The starting design was a nanobody of 122 residues, modelled against the arsenical resistance operon repressor ArsD from an Acidiferrobacteraceae bacterium.

Target sequence: MTGKLQVYDPVQCCATGACGPDADDEPAQFAASLEWLKSSGVSVERFNLGFEPGEFATNDTVKSKLETEGIECLPLLIANNQVIKTGGYMSRKDLAAAFQLDLPQVLKIDTKNQGSGCCG

Starting nanobody: QVQLQESGGGLVQPGGSLTLSCAASGYTDSPIGMGWFRQAPGKENEGVAAIEARYGSTTYADSVKGRFTISRDNAKDTVYLRMNSLKPEDTAIYYCASFVFNLPPPRFGLYWGQGTQVTVSS

Backbone model:
Amino acid sequence: MTGKLQVYDPVQCCATGACGPDADDEPAQFAASLEWLKSSGVSVERFNLGFEPGEFATNDTVKSKLETEGIECLPLLIANNQVIKTGGYMSRKDLAAAFQLDLPQVLKIDTKNQGSGCCG
Amino acid sequence: QVQLQESGGGLVQPGGSLTLSCAASGYTDSPIGMGWFRQAPGKENEGVAAIEARYGSTTYADSVKGRFTISRDNAKDTVYLRMNSLKPEDTAIYYCASFVFNLPPPRFGLYWGQGTQVTVSS
């Protein structure tokens, strides 16, 4: 299945308050999961509100979410033109389920904070 | 109508400093954020720095981190880009952008200034 994931990031990925001074390594884990999705044949695009605001302004789904929910809807994840997550990122397991992909059983789920940056 | 006016560009020697300002007017509601972008000759437009209006969160391109600072004066709807330690590769037209909600019902809008030239040359 040729799938498409679009990720719309806030100016800082901590806009929802989840990434305070003790933010976990979720952004690094998510970036790795996006690379896994690409290797699995999923088309992945990622946009930052501060650097690609035009991508937010021209996507009617993203624009509508911003207008109704404000910046708290970011990060916004869209799979095949359907919103699958607002206000946070998704685990690799949930991404695999969203695209009907098999997840290798040896995948280690990191339970420790290892990254400091939210956005690239 | 939202209008953005950049100022502060000019010619400066390598290692010099400039401060750009972007005065905004015509908002019917508060902006969500503002940013600075640049386009060098023969290159695509790239983001330089952005600031989110509610929480003041900022982001910077890796090429300008530690040298450029974005700040905002909410009372005057003005955003600044303080540029230090300028290099020839910083030569570009610098554009201000604003992403805002417009009149009820709220509608997300994206607005651009006309640009201001920054030239870093000996």
């Amino acid at each position: 299945m040729t799938g498409k994931l679009q990720v719309y990031d806030p100016v800082q990925c901590c806009a929802t308050g989840a990434c305070g001074p003790d933010a976990d390594d979720e952004p690094a884990q998510f970036a790795a999961s996006l690379e896994w999705l690409k290797s699995s044949g999923v088309s992945v695009e990622r946009f930052n509100l501060g650097f690609e605001p035009g991508e937010f302004a021209t996507n009617d789904t993203v624009k509508s979410k911003l207008e109704t929910e404000g910046i708290e809807c970011l990060p916004l994840l869209i799979a095949n033109n359907q919103v699958i997550k607002t206000g946070g990122y998704m685990s690799r397991k949930d991404l695999a389920a969203a695209f009907q992909l098999d997840l290798p059983q040896v995948l280690k789920i990191d339970t420790k904070n290892q990254g400091s940056g939210c956005c690239g | 109508q939202v209008q953005l006016q950049e100022s502060g560009g000019g010619l400066v020697q390598p290692g010099g400093s400039l401060t750009l300002s972007c005065a905004a007017s015509g908002y019917t509601d508060s902006p969500i954020g503002m940013g600075w972008f640049r386009q060098a000759p023969g290159k695509e437009n790239e983001g330089v720095a952005a600031i989110e209006a509610r929480y003041g969160s900022t982001t910077y391109a890796d090429s300008v981190k530690g040298r450029f600072t974005i700040s905002r004066d909410n009372a005057k709807d003005t955003v600044y880009l303080r540029m230090n330690s300028l290099k020839p590769e910083d030569t570009a037209i610098y554009y201000c952008a604003s992403f805002v909600f417009n009149l009820p019902p709220p509608r997300f809008g994206l607005y651009w200034g006309q640009g201001t030239q920054v030239t870093v040359s000996s």

Residues are numbered sequentially along each chain, without an antibody numbering scheme. The nanobody's CDR2 lay against the target's loop residues Val11, Gln12, Gly50 and Phe51 and reached its Ile71 and Glu72. CDR3 covered a largely helical stretch from target Leu49 to Gly70, while framework Phe37 rested on target Phe51 and Pro53. All structures and binding outcomes here are in silico predictions, and none was measured. Each variant was made by mutating the best nanobody so far, called the parent.

The first variant changed serine 57 to phenylalanine and leucine 110 to arginine. Ser57 had hydrogen-bonded to target Gln12, and Leu110 had lain against target Pro53 and Ala57. The predicted affinity trailed the parent's by far, and no reliable pose emerged. Either added bulk at 57 or a charge on a nonpolar patch could have been responsible.

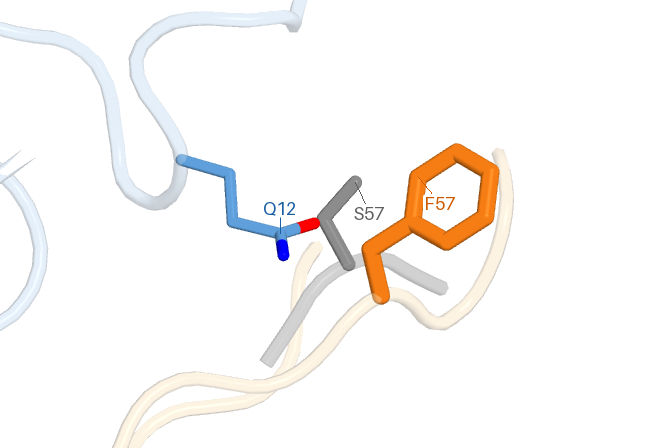
Serine 57 to phenylalanine near target Gln12, laid onto the parent's pose, with the old side chain gray, the new one orange and target residues blue. Here and below, any dashes link polar atoms that lie close in one sampled model; the discussion ignores those that don't recur across predictions.

Next came threonine 58 to lysine and threonine 59 to lysine. Thr58 had only grazed target Val11 and Gln12, whereas Thr59 had packed against target Val11 and Phe51. The modelled complex appeared more stable than the parent's, so both mutations were carried forward. Lys58 stayed peripheral, but Lys59 lay along target Asn48 and Phe51. The binder's Ala50 also met that ring, while its Arg107 loosened from target Glu67. Lysine's long methylene chain may cover an aromatic face better than threonine can.

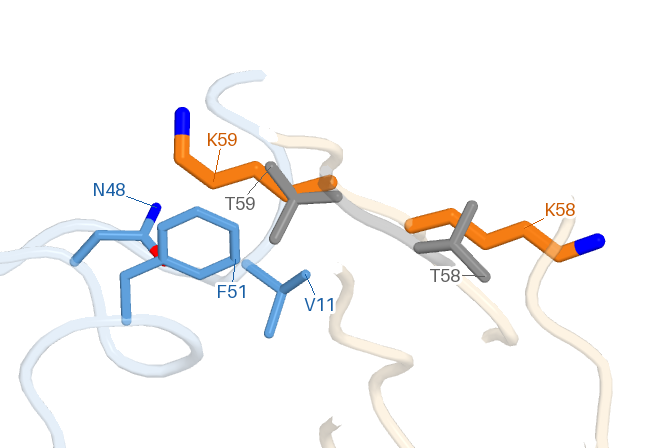
Threonines 58 and 59 to lysine, with target Val11, Asn48 and Phe51.

Serine 57 to threonine was then combined with lysine 59 to tyrosine, altering the residues on target Gln12 and on target Asn48 and Phe51, respectively. Predicted recognition was far poorer than in the parent, and the nanobody could not be placed with confidence. A branched side chain and a rigid ring may have crowded this part of CDR2.

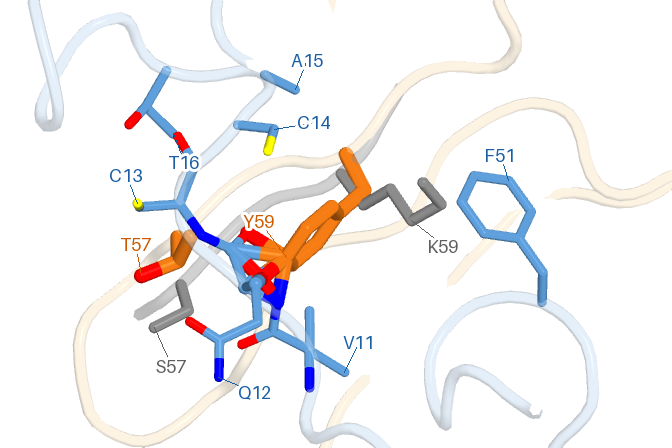
Lysine 59 to tyrosine and serine 57 to threonine, with target Val11 through Thr16 and Phe51.

Another variant carried lysine 59 to threonine, proline 105 to glutamate and phenylalanine 108 to valine. Lys59 had touched target Asn48 and Phe51, Pro105 nothing consistently, and Phe108 target Ala57 and Lys63. This binder was predicted to bind more weakly than the parent. Thr59 returned to target Val11 and Phe51, and the binder's Ala50 lost that ring. Glu105 found no partner, and Val108 only brushed target Lys63 and Glu67. Undoing the earlier gain at 59 plausibly contributed, although three simultaneous mutations left the cause open.

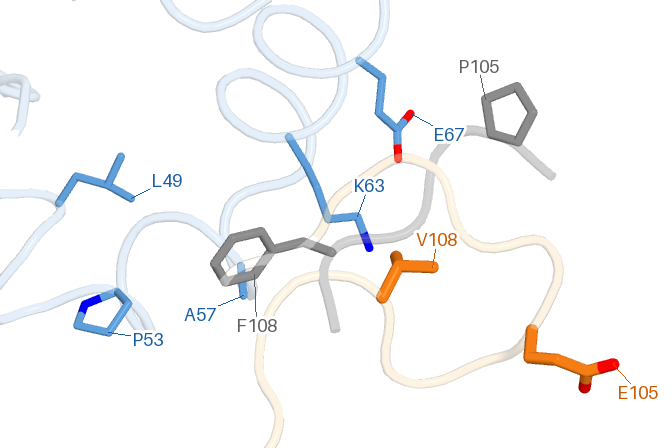
Phenylalanine 108 to valine and proline 105 to glutamate, with target Ala57, Lys63 and Glu67.

Arginine 54 to lysine came with proline 106 to glycine. Arg54 had formed a salt bridge with target Glu72, and Pro106 had hardly reached target Glu67. The computed affinity exceeded the parent's, and this variant became the new parent. Lys54 kept the salt bridge, and the Gly106 backbone hydrogen-bonded to target Glu67. Removing proline's ring frees a backbone NH and relaxes the loop, which may explain the gain.

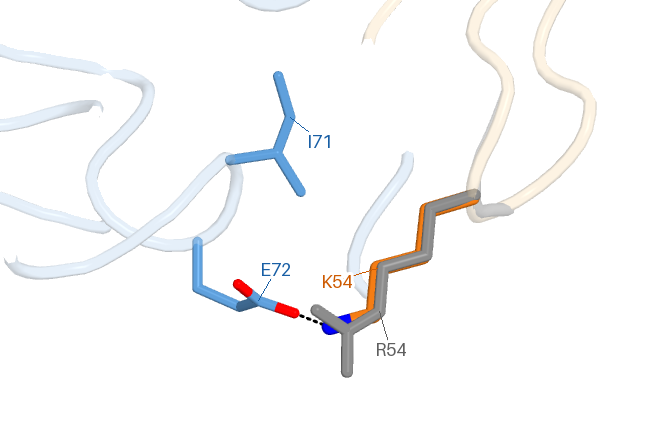
Arginine 54 to lysine, with target Ile71 and Glu72.

The following pair was serine 57 to proline and phenylalanine 108 to valine. Ser57 had contacted target Val11 and Gln12, and Phe108 had spanned target Leu49, Ala57, Lys63 and Leu66. The modelled complex appeared about as stable as the parent's, and the parent was retained. Pro57 held target Gln12, while Val108 packed against target Glu67 and made a backbone hydrogen bond to it. The binder's Phe99 lost target Pro53. The ring at 108 thus seemed dispensable, perhaps because the hydrogen bond compensated.

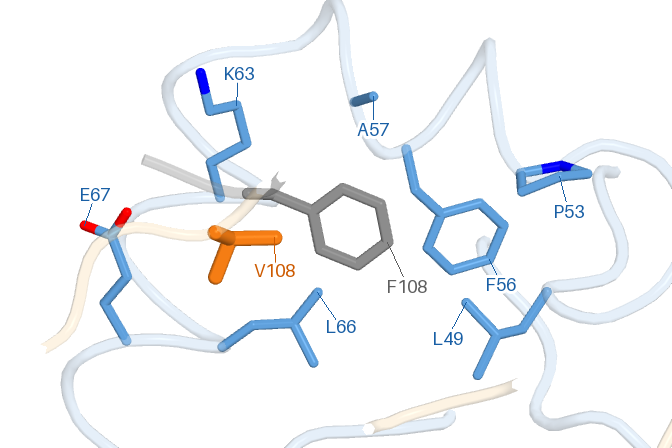
Phenylalanine 108 to valine, with target Leu49, Ala57, Lys63, Leu66 and Glu67.

Glutamate 52 to aspartate, serine 57 to threonine and phenylalanine 99 to proline were tested together. Glu52 had bridged target Val11 and Ile71, Ser57 had touched target Val11 and Gln12, and Phe99 had covered target Leu49, Gly50 and Pro53. Recognition was predicted to be much poorer. Asp52 kept only target Val11, Thr57 only target Gln12, and Pro99 only target Leu49. Although the binder's Phe108 gained target Glu67, its Lys54 and Tyr55 both lost their bonds to target Glu72. Aspartate, one methylene shorter, may have left that end of CDR2 unsupported.

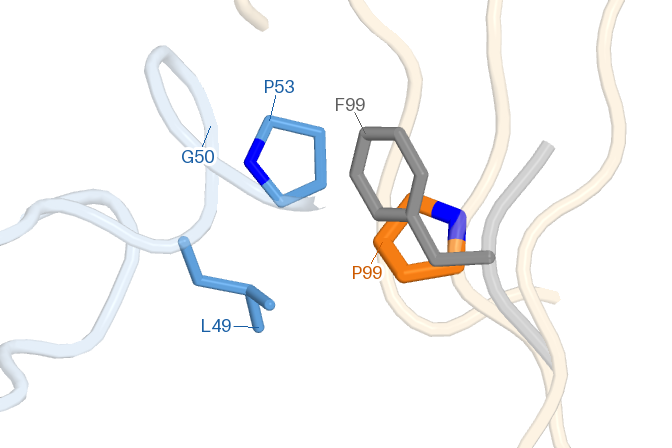
Phenylalanine 99 to proline, with target Leu49, Gly50 and Pro53.

Alanine 50 to leucine was joined by tyrosine 55 to alanine and proline 105 to asparagine. Ala50 had sat against target Gly50 and Phe51. Tyr55 had touched target Thr16 and Ile71 and hydrogen-bonded to target Glu72, while Pro105 had skimmed target Glu67. This binder was expected to bind far more weakly than the parent, and it had no dependable pose. An alanine facing a glycine suggests a close approach with little room for leucine, though losing the tyrosine may also have mattered.

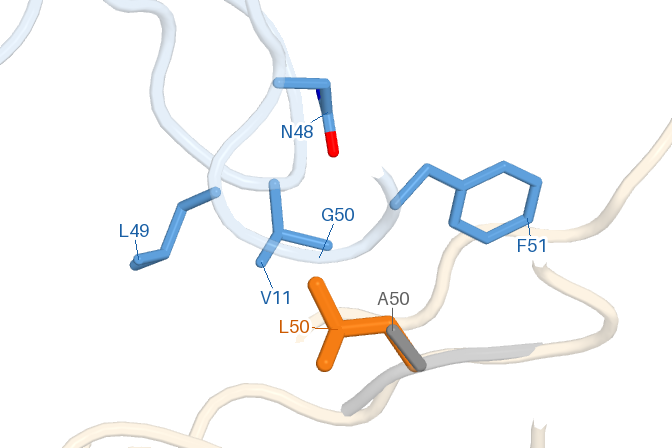
Alanine 50 to leucine, laid onto the parent's pose, with target Gly50 and Phe51.

Tyrosine 55 to valine and phenylalanine 108 to leucine then replaced two aromatics, the first on target Thr16, Ile71 and Glu72, the second on target Leu49, Ala57, Lys63 and Leu66. The predicted affinity roughly equalled the parent's, so neither was kept. Val55 made no lasting contact, and the binder's Phe99 lost target Pro53. Leu108 packed against target Leu66 and Glu67, with backbone hydrogen bonds to target Lys63 and Glu67. Either Tyr55 contributed little, or the new bonds offset its loss.

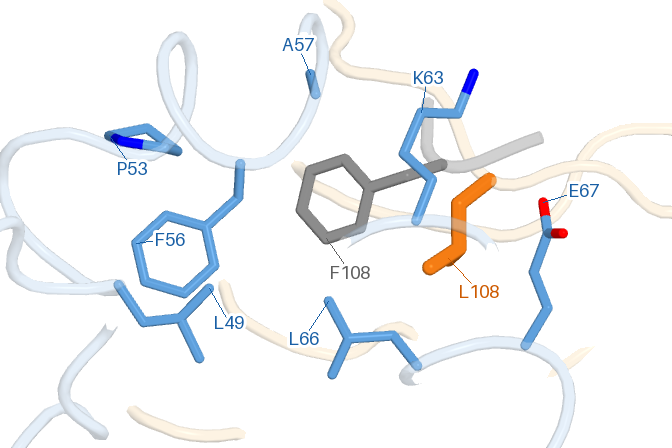
Phenylalanine 108 to leucine, with target Lys63, Leu66 and Glu67.

Lysine 54 to arginine, at the salt bridge with target Glu72, was paired with arginine 107 to glutamine, at a glancing contact with target Glu67. The computed complex appeared about as stable as the parent's, and the parent stood. Both contacts persisted, though the binder's Phe108 slipped off target Leu66. Either positive residue seemed to serve at 54, which pointed to Gly106 as the likelier source of the earlier improvement.

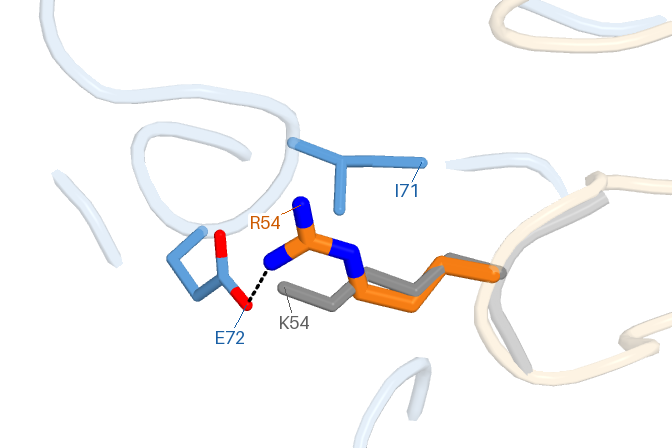
Lysine 54 to arginine, with target Ile71 and Glu72.

Phenylalanine 99 to leucine accompanied phenylalanine 108 to valine. The first ring had covered target Leu49, Gly50 and Pro53, and the second target Leu49, Ala57, Lys63 and Leu66. Predicted recognition improved over the parent, and both mutations were adopted. Leu99 met target Ala57, and Val108 met target Lys63. In CDR2, Tyr55 gained packing against target Glu72, and Lys58 a backbone hydrogen bond to target Gln12. Smaller CDR3 side chains may have let the whole nanobody settle better. Val108 had brought no gain alongside Pro57, so Leu99 or the combination probably mattered.

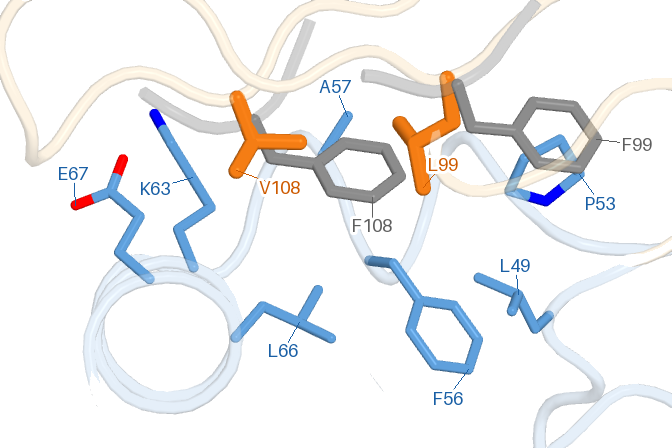
Phenylalanine 108 to valine and phenylalanine 99 to leucine, with target Leu49, Pro53, Ala57 and Lys63.

A further variant combined glutamate 52 to aspartate, tyrosine 55 to phenylalanine and arginine 107 to glycine. Glu52 had touched target Val11 and Ile71, Tyr55 had packed against target Ile71 and hydrogen-bonded to target Glu72, and Arg107 had grazed target Glu67. The prediction was for much weaker binding than the parent's. Asp52 again lost target Ile71, Phe55 shifted to target Gln12, and Gly107 remained marginal. Framework Ala61 also left target Phe51. Since substitutions at 55 and 107 had been tolerated before, aspartate was the leading suspect.

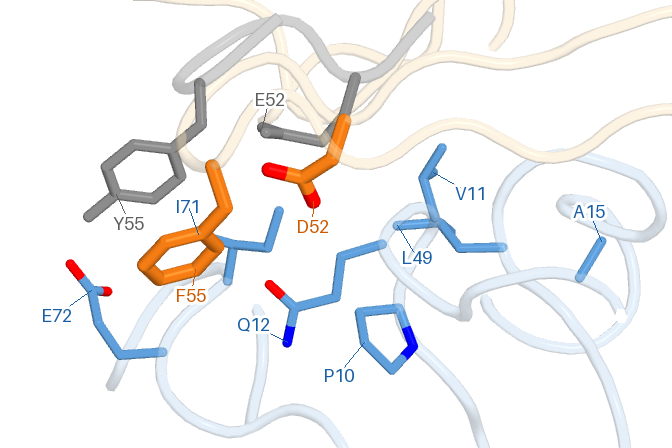
Glutamate 52 to aspartate and tyrosine 55 to phenylalanine, with target Val11, Gln12, Ile71 and Glu72.

Glutamate 52 to aspartate was also tried with lysine 59 to histidine, changing the contacts with target Val11 and Ile71 and with target Asn48 and Phe51, respectively. The expected affinity fell far below the parent's, and no convincing pose was found. Aspartate's short reach may again have been responsible, but histidine, like tyrosine earlier, also put a ring in place of a flexible chain.

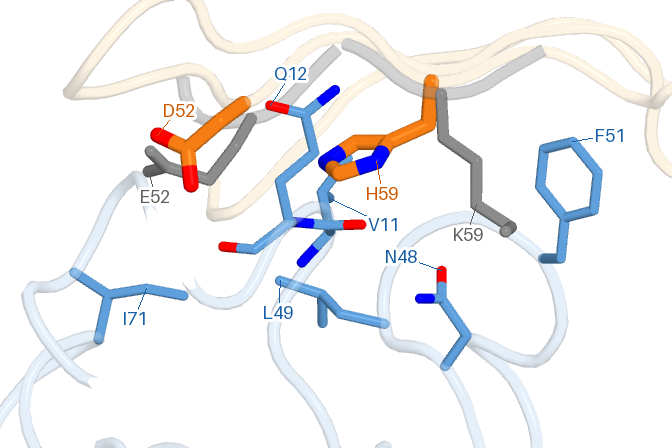
Lysine 59 to histidine and glutamate 52 to aspartate, laid onto the parent's pose, with target Val11, Asn48, Phe51 and Ile71.

Serine 57 to arginine and valine 108 to lysine replaced the residues touching target Gln12 and Lys63, respectively. The modelled complex appeared far less stable than the parent's, and its arrangement was uncertain. Arginine may have been too large for a site where compact proline had fitted, and Lys108 may have been repelled by target Lys63.

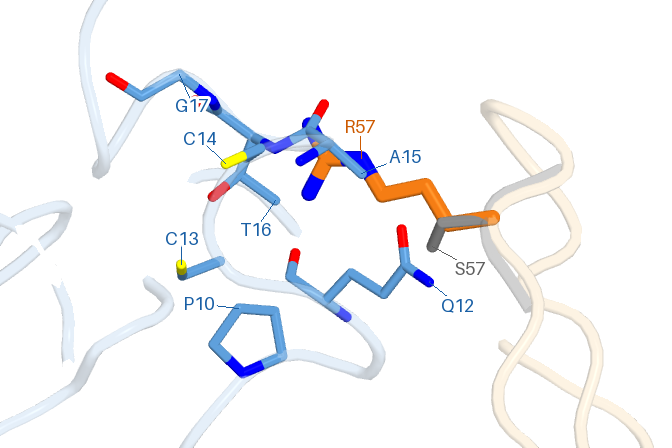
Serine 57 to arginine, laid onto the parent's pose, with target Pro10 and Gln12 through Gly17.

Aspartate 29 to phenylalanine, glycine 33 to valine and leucine 103 to isoleucine changed three residues that had no steady contact with the target. Recognition was predicted to improve over the parent, and all three were carried forward. Phe29 and Ile103 stayed clear of the target, but Val33 packed against target Leu49, taking over from the binder's Ile32. Target Glu67 gained a salt bridge from Arg107 and a backbone hydrogen bond from Val108, while the binder's Tyr55 and Phe101 lost packing against target Glu72 and Leu66, respectively. Valine may have filled a nonpolar gap, though its effect was not isolated.

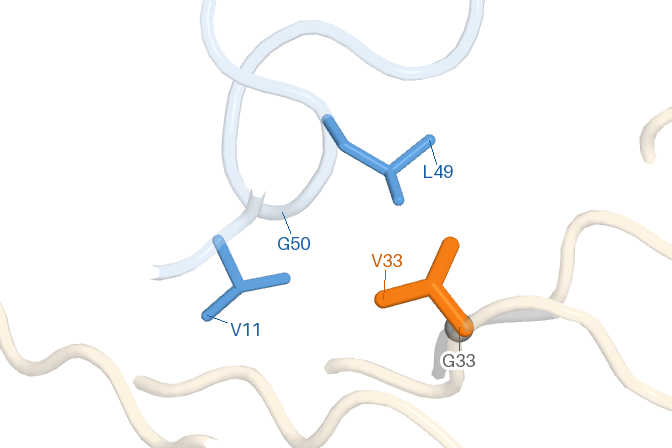
Glycine 33 to valine, with target Val11, Leu49 and Gly50.

That variant was the best overall, with a confidently modelled interface and predicted binding far stronger than the starting design's.

Final nanobody: QVQLQESGGGLVQPGGSLTLSCAASGYTFSPIVMGWFRQAPGKENEGVAAIEAKYGSKKYADSVKGRFTISRDNAKDTVYLRMNSLKPEDTAIYYCASLVFNIPPGRVGLYWGQGTQVTVSS

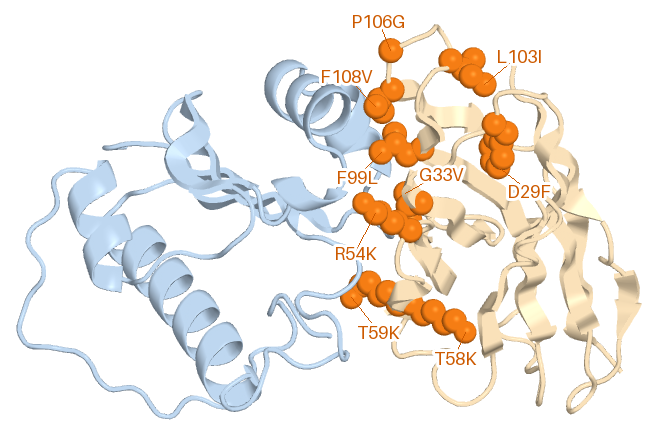
The final complex, with the target pale blue, the binder pale orange and side chains that differ from the start as orange spheres.

Taken together, the predictions favored a nonpolar center with charged edges. Binder Phe37, Ala50, Ala61 and the long chain of Lys59 surrounded target Phe51, while aliphatic residues at binder positions 33, 99 and 110 covered target Leu49, Ala57 and Pro53. CDR2 did best with glutamate at 52 spanning target Val11 and Ile71, a compact residue at 57 beside target Gln12, and lysine or arginine at 54 facing target Glu72. At target Glu67, the predictions favored a flexible CDR3 with Gly106, Arg107 and a modest nonpolar residue at 108 offering its backbone. The aromatics at 55 and 108 appeared replaceable. The changes to avoid, each seen only in combination with others, were aspartate at 52, bulk at 50, large or branched residues at 57, rings at 59, proline at 99, and positive charge at 108 or 110.